The binder covers a patch on the bacterial UPF0102 protein H0V09_08110, made mostly of one helix face and the loops and strands beside it. Alanines and leucines give the patch a nonpolar middle, with arginines and a glutamine around the edge.

Target sequence: MTPDGLCHGARELGNDGESAAALYLESRGFRIAARNLRIGRTEVDLVARKRGTLVFCEVKTRRSARLGLPELAVNARKQQRLLRAAAAYLARHPPAGEVRFDVISVVEDDRGHLRVRHIEGAFRPW

Starting binder, a 77-residue minibinder: MSEAERKLLRMIEELREAIERGEPESRIYWIIIREAAKGADHIREFADELEEVLRRLEERGLEEALRYLAELLEAAQ

Here is the predicted structure of the unmutated complex.
Amino acid sequence: MTPDGLCHGARELGNDGESAAALYLESRGFRIAARNLRIGRTEVDLVARKRGTLVFCEVKTRRSARLGLPELAVNARKQQRLLRAAAAYLARHPPAGEVRFDVISVVEDDRGHLRVRHIEGAFRPW
Amino acid sequence: MSEAERKLLRMIEELREAIERGEPESRIYWIIIREAAKGADHIREFADELEEVLRRLEERGLEEALRYLAELLEAAQ
Repeated sequence: MTPDGLCHGARELGNDGESAAALYLESRGFRIAARNLRIGRTEVDLVARKRGTLVFCEVKTRRSARLGLPELAVNARKQQRLLRAAAAYLARHPPAGEVRFDVISVVEDDRGHLRVRHIEGAFRPW
Repeated sequence: MSEAERKLLRMIEELREAIERGEPESRIYWIIIREAAKGADHIREFADELEEVLRRLEERGLEEALRYLAELLEAAQ
């Protein structure tokens, strides 16, 4: 029971952010195929499917009150790691259809509510 | 040889050529992703070999992955 305003730590915010992202994707018709998928040294936050499209999602969680625009870019090193993870995943789970790499930004506002922004096709390696 | 085997050999040769041209590692991953997205039997049939290529790239770099690809091409001849 946590009705008395227990504060969530940074680890709990990260879990809340991933859960919010998963719920968002499901509300858009995606089915979650995997969460926190580990392949080699890489972890993929979410893998989701919709109509044969397979999406590898990076979830970025932030607290409110940060200055400047949210950083939604996936840097070159992370892109390479996600591509390697996708190649390894697909060797064992080949899809019929499109493969895409998305970013989902989850921002906690001042009231503790989570706002979700979905960037489809955040990068394309081809 | 079968059609799947021909597709595999062409993919392996494309991987080898990309490495030899000094293309970034992301190109290697993209080639595998592209072929897998087609639902290609050659990806599933040779999943173990492809996993070994990926492991060598991660652990030992492009030169070792290239050596393994050359061994695969020799074995197919």

The binder's helix 2 lies along the target's Q80, L83, A86, A87 and L90, while its helix 3 runs past the target's R84, A88, A91 and R92. Every structure here is modelled, and every effect on binding comes from a computed assessment of the interface, not from an experiment. Each candidate changes the running best, initially the starting binder, and is compared with it.

The first candidate combines Y29W and A37Y in helix 2 and scores far below the starting binder. The binder's Y29 lies against the target's Q80, L83 and R84, while its A37 only grazes the target's P95, G97 and V99. With both enlarged, no reliable pose emerges. Crowding is plausible, but neither change can be singled out.

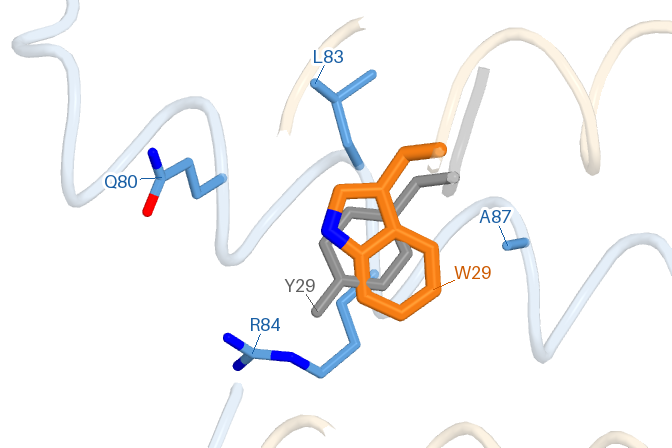
Y29W beside the target's Q80, L83, R84 and A87, with the old side chain gray, the new one orange and target residues blue. Each close-up shows one of several predicted models, with close polar atoms joined by dashes; the text counts only contacts that most of the models share.

With A47L and L54M in helix 3, predicted affinity falls sharply. Leucine at 47 keeps the target's A91 and reaches its R92, but methionine at 54 gives up the hold that leucine had on the target's A87 and A88. The binder's E58 also loses the target's R41, suggesting that the helix sits differently.

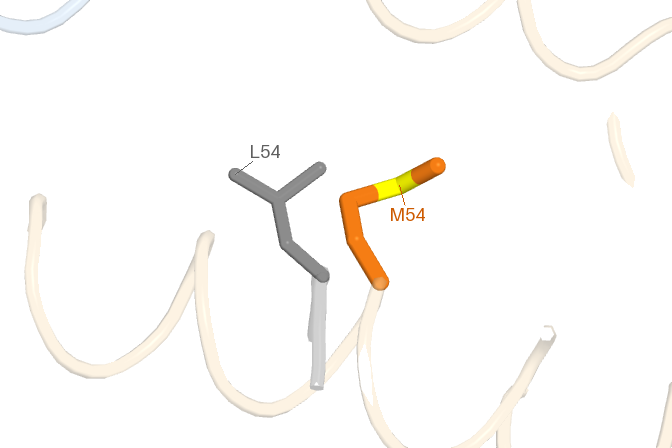
L54M, with the old binder laid onto the new pose and no target residue near enough to draw.

Pairing I43A with L54S is computed to be strongly unfavorable. The original side chains cover the target's A91, A87 and A88, and the candidate cannot be placed with confidence. Both changes remove nonpolar bulk, which may leave too little to cover these alanines.

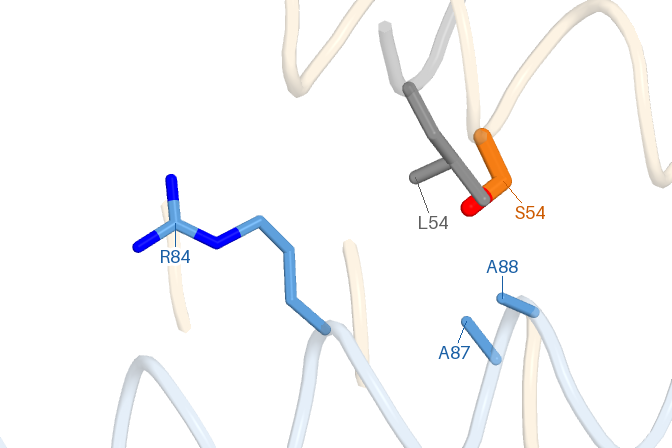
L54S with the target's R84, A87 and A88.

R44E, alone in helix 3, scores below the running best. Arginine and glutamate both rest against the target's P94, so the contacts do not explain why reversing the charge costs anything.

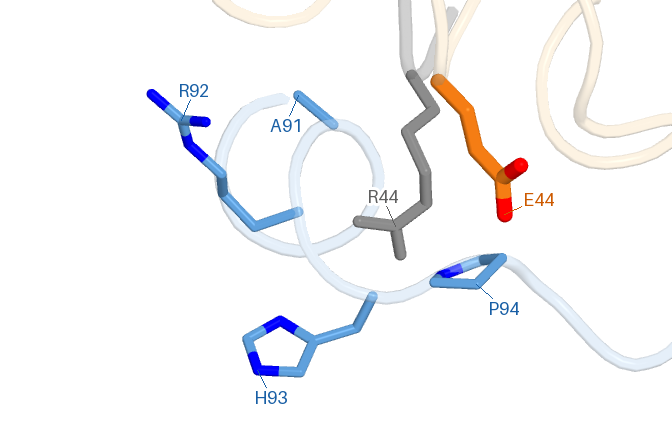
R44E with the target's A91, R92, H93 and P94.

Y29W together with A37K is predicted to be very damaging. The tryptophan touches the target's L83, R84 and A87 but leaves Q80. The lysine meets the target's V99, and its backbone hydrogen-bonds to that of A96. Although the binder's E25 gains a salt bridge to the target's R84, its I33, L54 and E58 each lose a contact. New interactions may come at the expense of the existing fit.

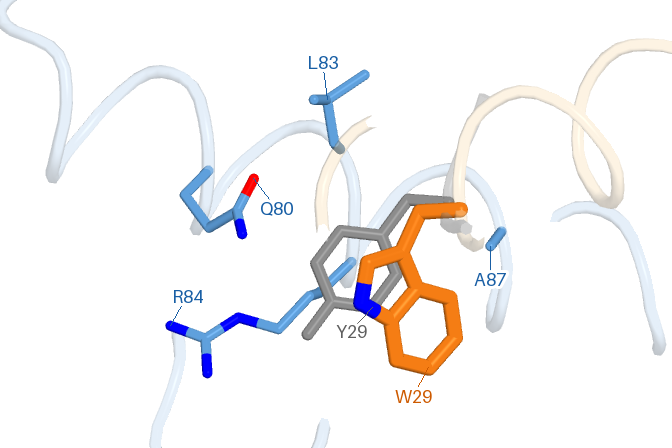
Y29W with the target's Q80, L83, R84 and A87.

E51N in helix 3 is computed to be unfavorable. The glutamate forms a salt bridge with the target's R92, whereas the shorter, neutral asparagine only brushes that region. The binder's E58 also loses its hydrogen bond to the backbone of the target's R41. With just one change involved, a preference for negative charge at 51 is a reasonable inference.

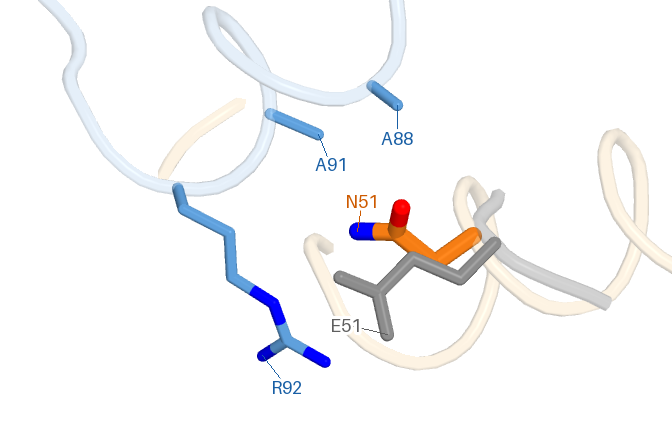
E51N with the target's A88, A91 and R92.

The candidate carrying S26D and I33V in helix 2 scores far below the running best. The binder's position 26 is peripheral with either residue. Its I33, however, sits among the target's L83, A86, A87, L90 and V99, and valine, one carbon smaller, no longer reaches L83 or V99. Underfilling this nonpolar site may matter, though the added charge could contribute too.

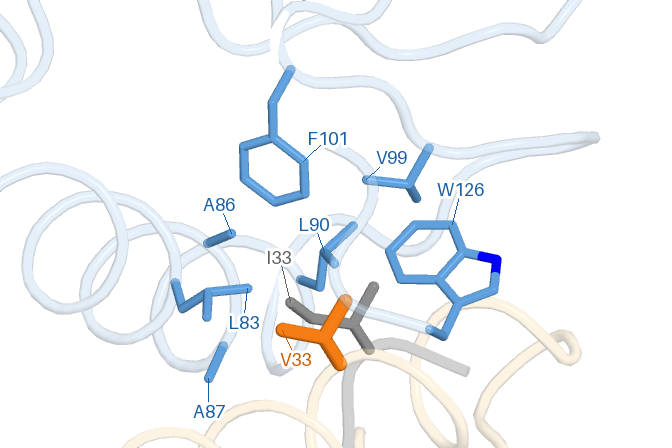
I33V amid the target's L83, A86, A87, L90, V99, F101 and W126.

For R44H with A47I, predicted affinity falls steeply. Histidine gives up the target's P94 and only skims L90, A91 and H93. Isoleucine adds the target's R92 to the A91 that alanine already touches, and the binder's A37 gains a backbone hydrogen bond to the target's A96. These contacts offer no clear cause for so large a drop.

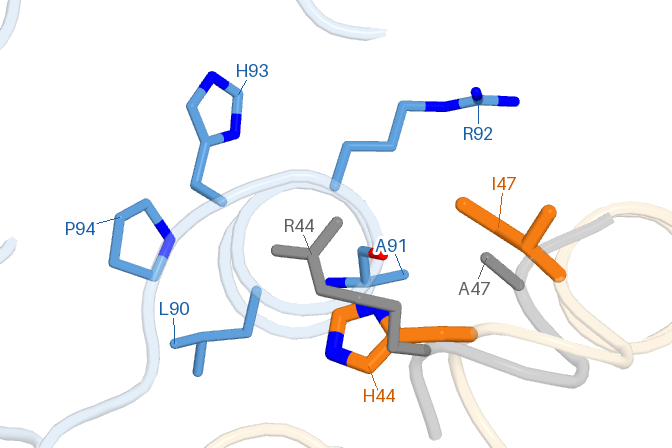
A47I and R44H with the target's L90, A91, R92, H93 and P94.

Introducing M11L in helix 1 and L57A in helix 3 is predicted to be advantageous, and this candidate becomes the running best. Neither original residue touches the target steadily, and the new alanine only grazes the target's R84. Elsewhere, the binder's W30 gains the target's L83 and F101, and its A37 settles against P95. The pair may act indirectly, by adjusting how the binder's helices sit together.

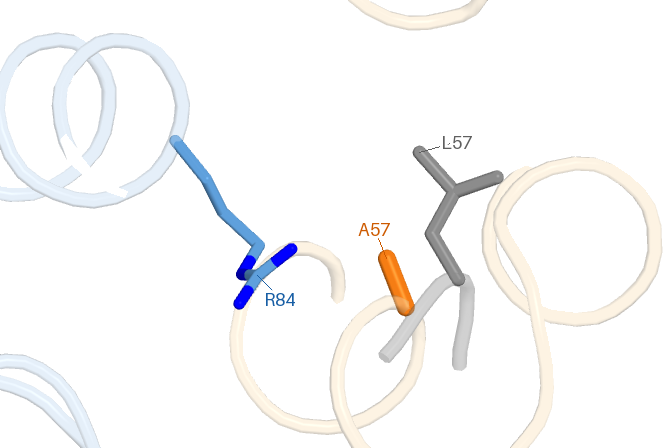
L57A and the target's R84.

E25I in helix 2 is computed to be strongly unfavorable. Isoleucine still touches the target's Q80 but cannot make the glutamate's hydrogen bond to it, and the contacts just gained by the binder's W30 and A37 disappear. This edge of the site seems to call for a hydrogen-bond acceptor.

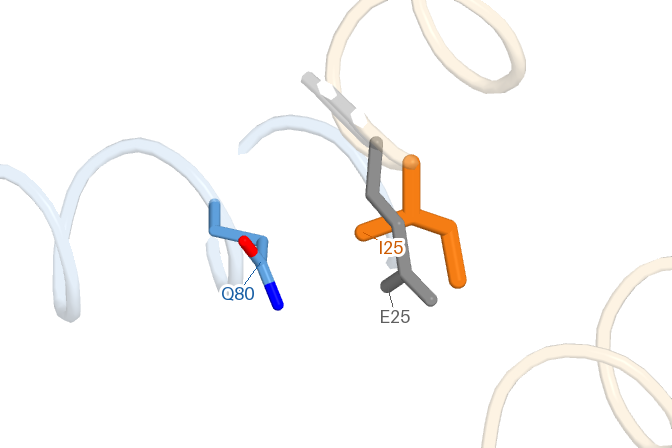
E25I and the target's Q80.

With Y29N alone, predicted affinity falls a long way. Tyrosine offers a broad ring to the target's Q80, L83 and R84, and with asparagine the binder finds no dependable placement. A small amide probably cannot replace that surface.

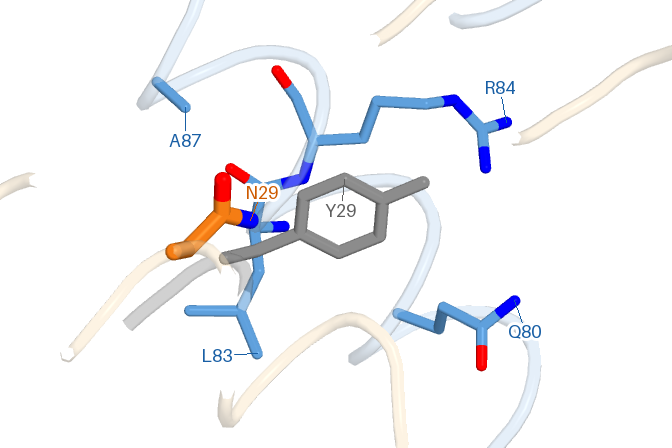
Y29N laid onto the earlier design's pose, with the target's Q80, L83, R84 and A87.

Y29N accompanied by A37S also scores far below the running best. Here a pose is available: asparagine keeps the target's L83 and R84 but misses Q80, and serine has a looser touch on the target's P95 than alanine does. The binder's W30 and L54 lose contacts as well, so serine offers no evident compensation for the missing ring.

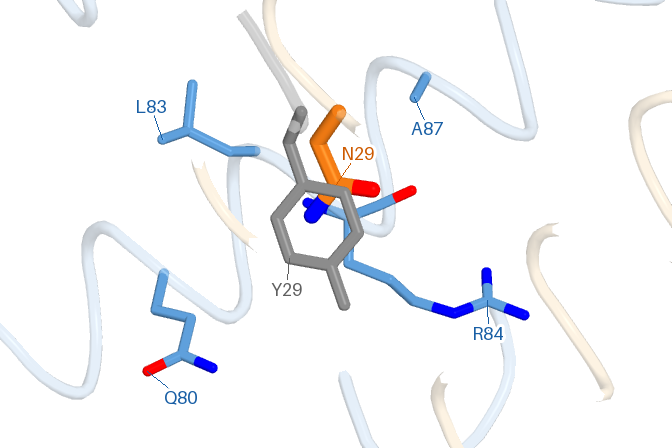
Y29N with the target's Q80, L83, R84 and A87.

Combining A47V and E58W is predicted to be severely damaging. The binder's A47 lies against the target's A91 and R92, while its E58 forms a salt bridge with the target's R84 and accepts a hydrogen bond from the backbone of R41. The candidate's pose is too uncertain to read. Tryptophan cannot supply the charge pairing, although extra bulk at 47 may share the blame.

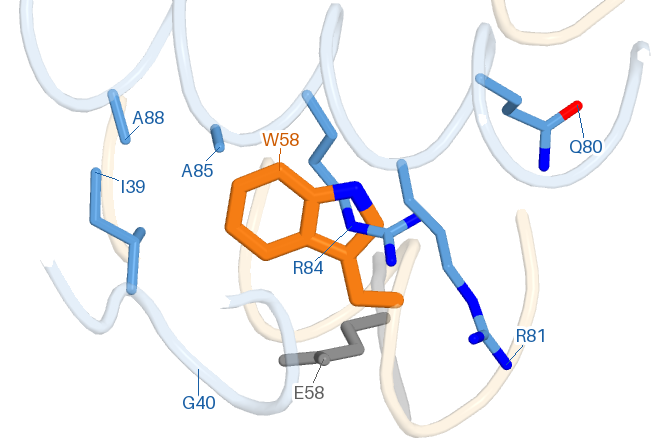
E58W laid onto the earlier design's pose, with nearby target residues including G40, R81, R84 and A88.

W30Q with A36Y, both in helix 2, is computed to be unfavorable. Glutamine hydrogen-bonds to the backbone of the target's P125 but lacks the tryptophan's contacts with L83 and F101. Tyrosine extends from the target's L90 to A91, which the binder's I43 no longer touches. The lost nonpolar contacts may outweigh the gains, even with another new hydrogen bond, from the binder's R44 to the target's H93 backbone.

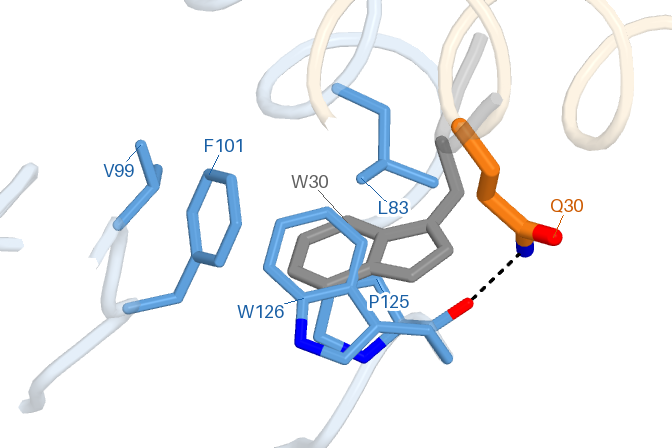
W30Q with the target's L83, V99, F101, P125 and W126.

E25R makes predicted affinity fall drastically. The glutamate's hydrogen bond to the target's Q80 gives way to a complex with no trustworthy arrangement. Arginine, like isoleucine, is no substitute for an acceptor, and it could also be repelled by the target's R81 and R84.

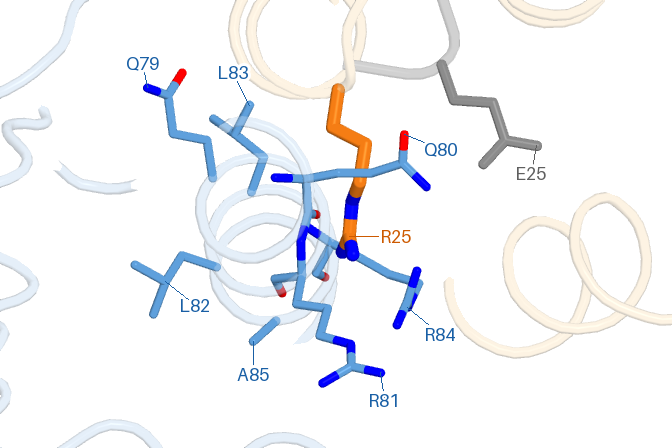
E25R laid onto the earlier design's pose, with the target's residues Q79 through A85.

D48A in helix 3 scores above the running best and takes its place. The aspartate forms a salt bridge with the target's R92, which alanine hardly reaches. The binder's A37 gains the target's L90 and a backbone hydrogen bond to A96, its W30 trades L83 and F101 for V99, and its I33 loses L90. These mixed shifts give no clear explanation. Alanine suits a helix better than aspartate, and the binder's E51 may be partner enough for that arginine.

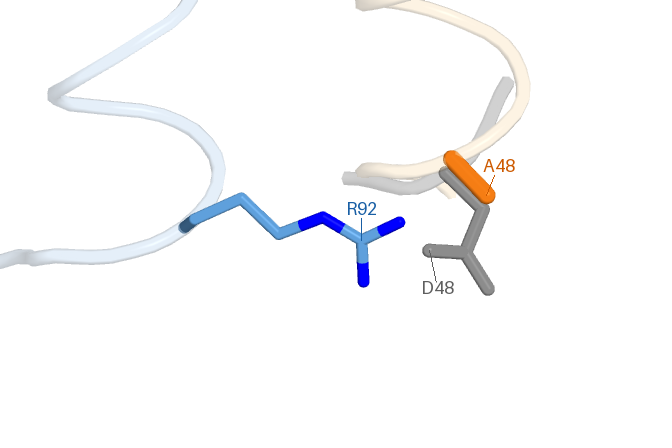
D48A and the target's R92.

When I33V is paired with L54I, predicted affinity falls. Valine again misses the target's L83, and isoleucine at 54 exchanges the target's A87 for R84 while keeping A88. The binder's R27 picks up the target's W126, but thinner coverage of the nonpolar middle may count for more.

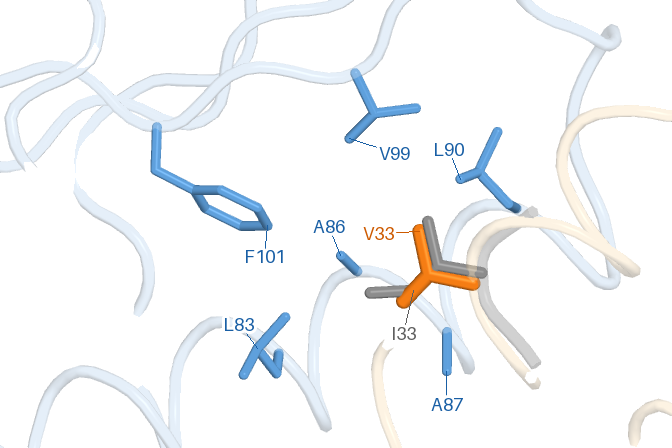
I33V with the target's L83, A86, A87, L90, V99 and F101.

L8F in helix 1 with I43V in helix 3 is computed to be favorable, and both changes are carried forward. Position 8 has no lasting target contact before or after, and valine keeps isoleucine's contact with the target's A91. The binder's E25 gains closer contact with the target's Q80 and a salt bridge to R84, while its W30 and A37 shed some contacts. A subtle repositioning may be responsible, but neither change is tested alone.

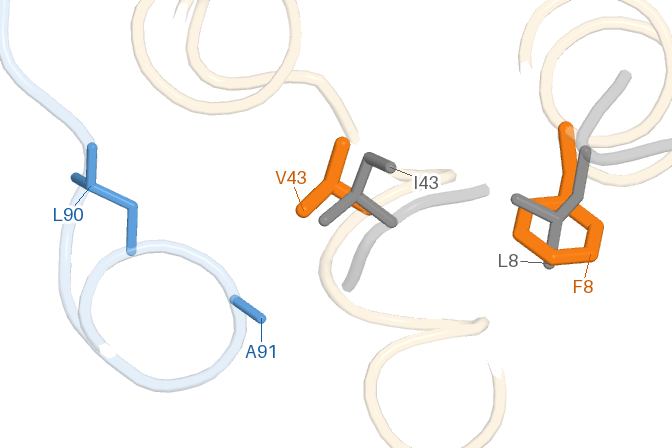
I43V and L8F, with the target's L90 and A91.

R27Y plus I33A scores far below the running best. Tyrosine loses the arginine's faint touch on the target's W126. Alanine meets the target's A87 and W126 but abandons L83, A86 and V99. The binder's W30 gains a hydrogen bond to the target's P125 backbone, while its E25 loses the salt bridge to R84. As with valine, shrinking position 33 plausibly leaves a nonpolar site underfilled.

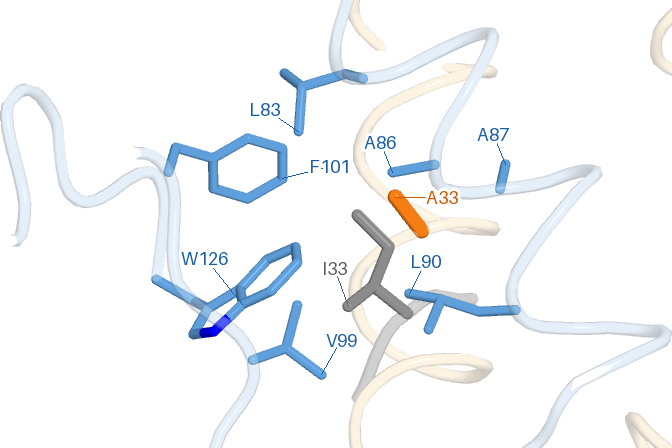
I33A amid the target's L83, A86, A87, L90, V99, F101 and W126.

The best design overall carries L8F, M11L, I43V, D48A and L57A. It scores far above the starting binder, and its predicted interface is a confident one.

Final sequence: MSEAERKFLRLIEELREAIERGEPESRIYWIIIREAAKGADHVREFAAELEEVLRRAEERGLEEALRYLAELLEAAQ

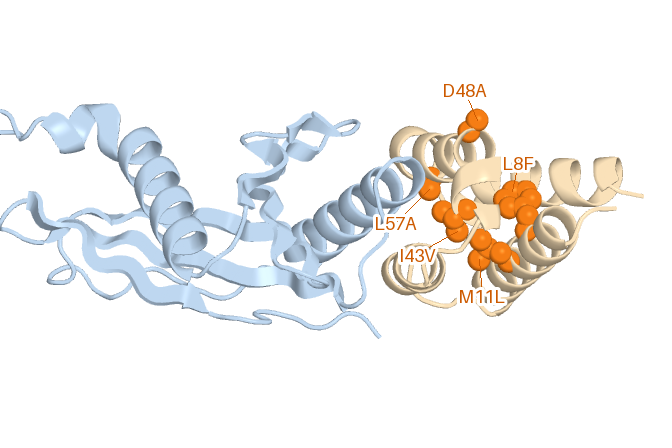
The final complex, with the target pale blue, the binder pale orange and side chains that differ from the start as orange spheres.

The predictions favor a binder that covers this target's nonpolar middle with well-fitted side chains: tyrosine at 29 against the target's Q80, L83 and R84, isoleucine at 33 among L83, A86, A87 and V99, and leucine at 54 over A87 and A88. Tryptophan at 30 covers the target's P125 and W126, and valine at 43 suffices beside A91. Around the edge they favor glutamates, at 25 for the target's Q80 and R84, at 51 for R92, and at 58 for R84 and the R41 backbone. Not every salt bridge earns its place, since alanine is preferred to aspartate at 48, and positions with little target contact are also worth exploring.

Single changes argue against losing the glutamate at 25 or 51, putting asparagine at 29, or reversing the charge at 44. Paired changes, which are less conclusive, argue against shrinking 33, enlarging 29 or 47, and replacing the binder's W30, L54 or E58.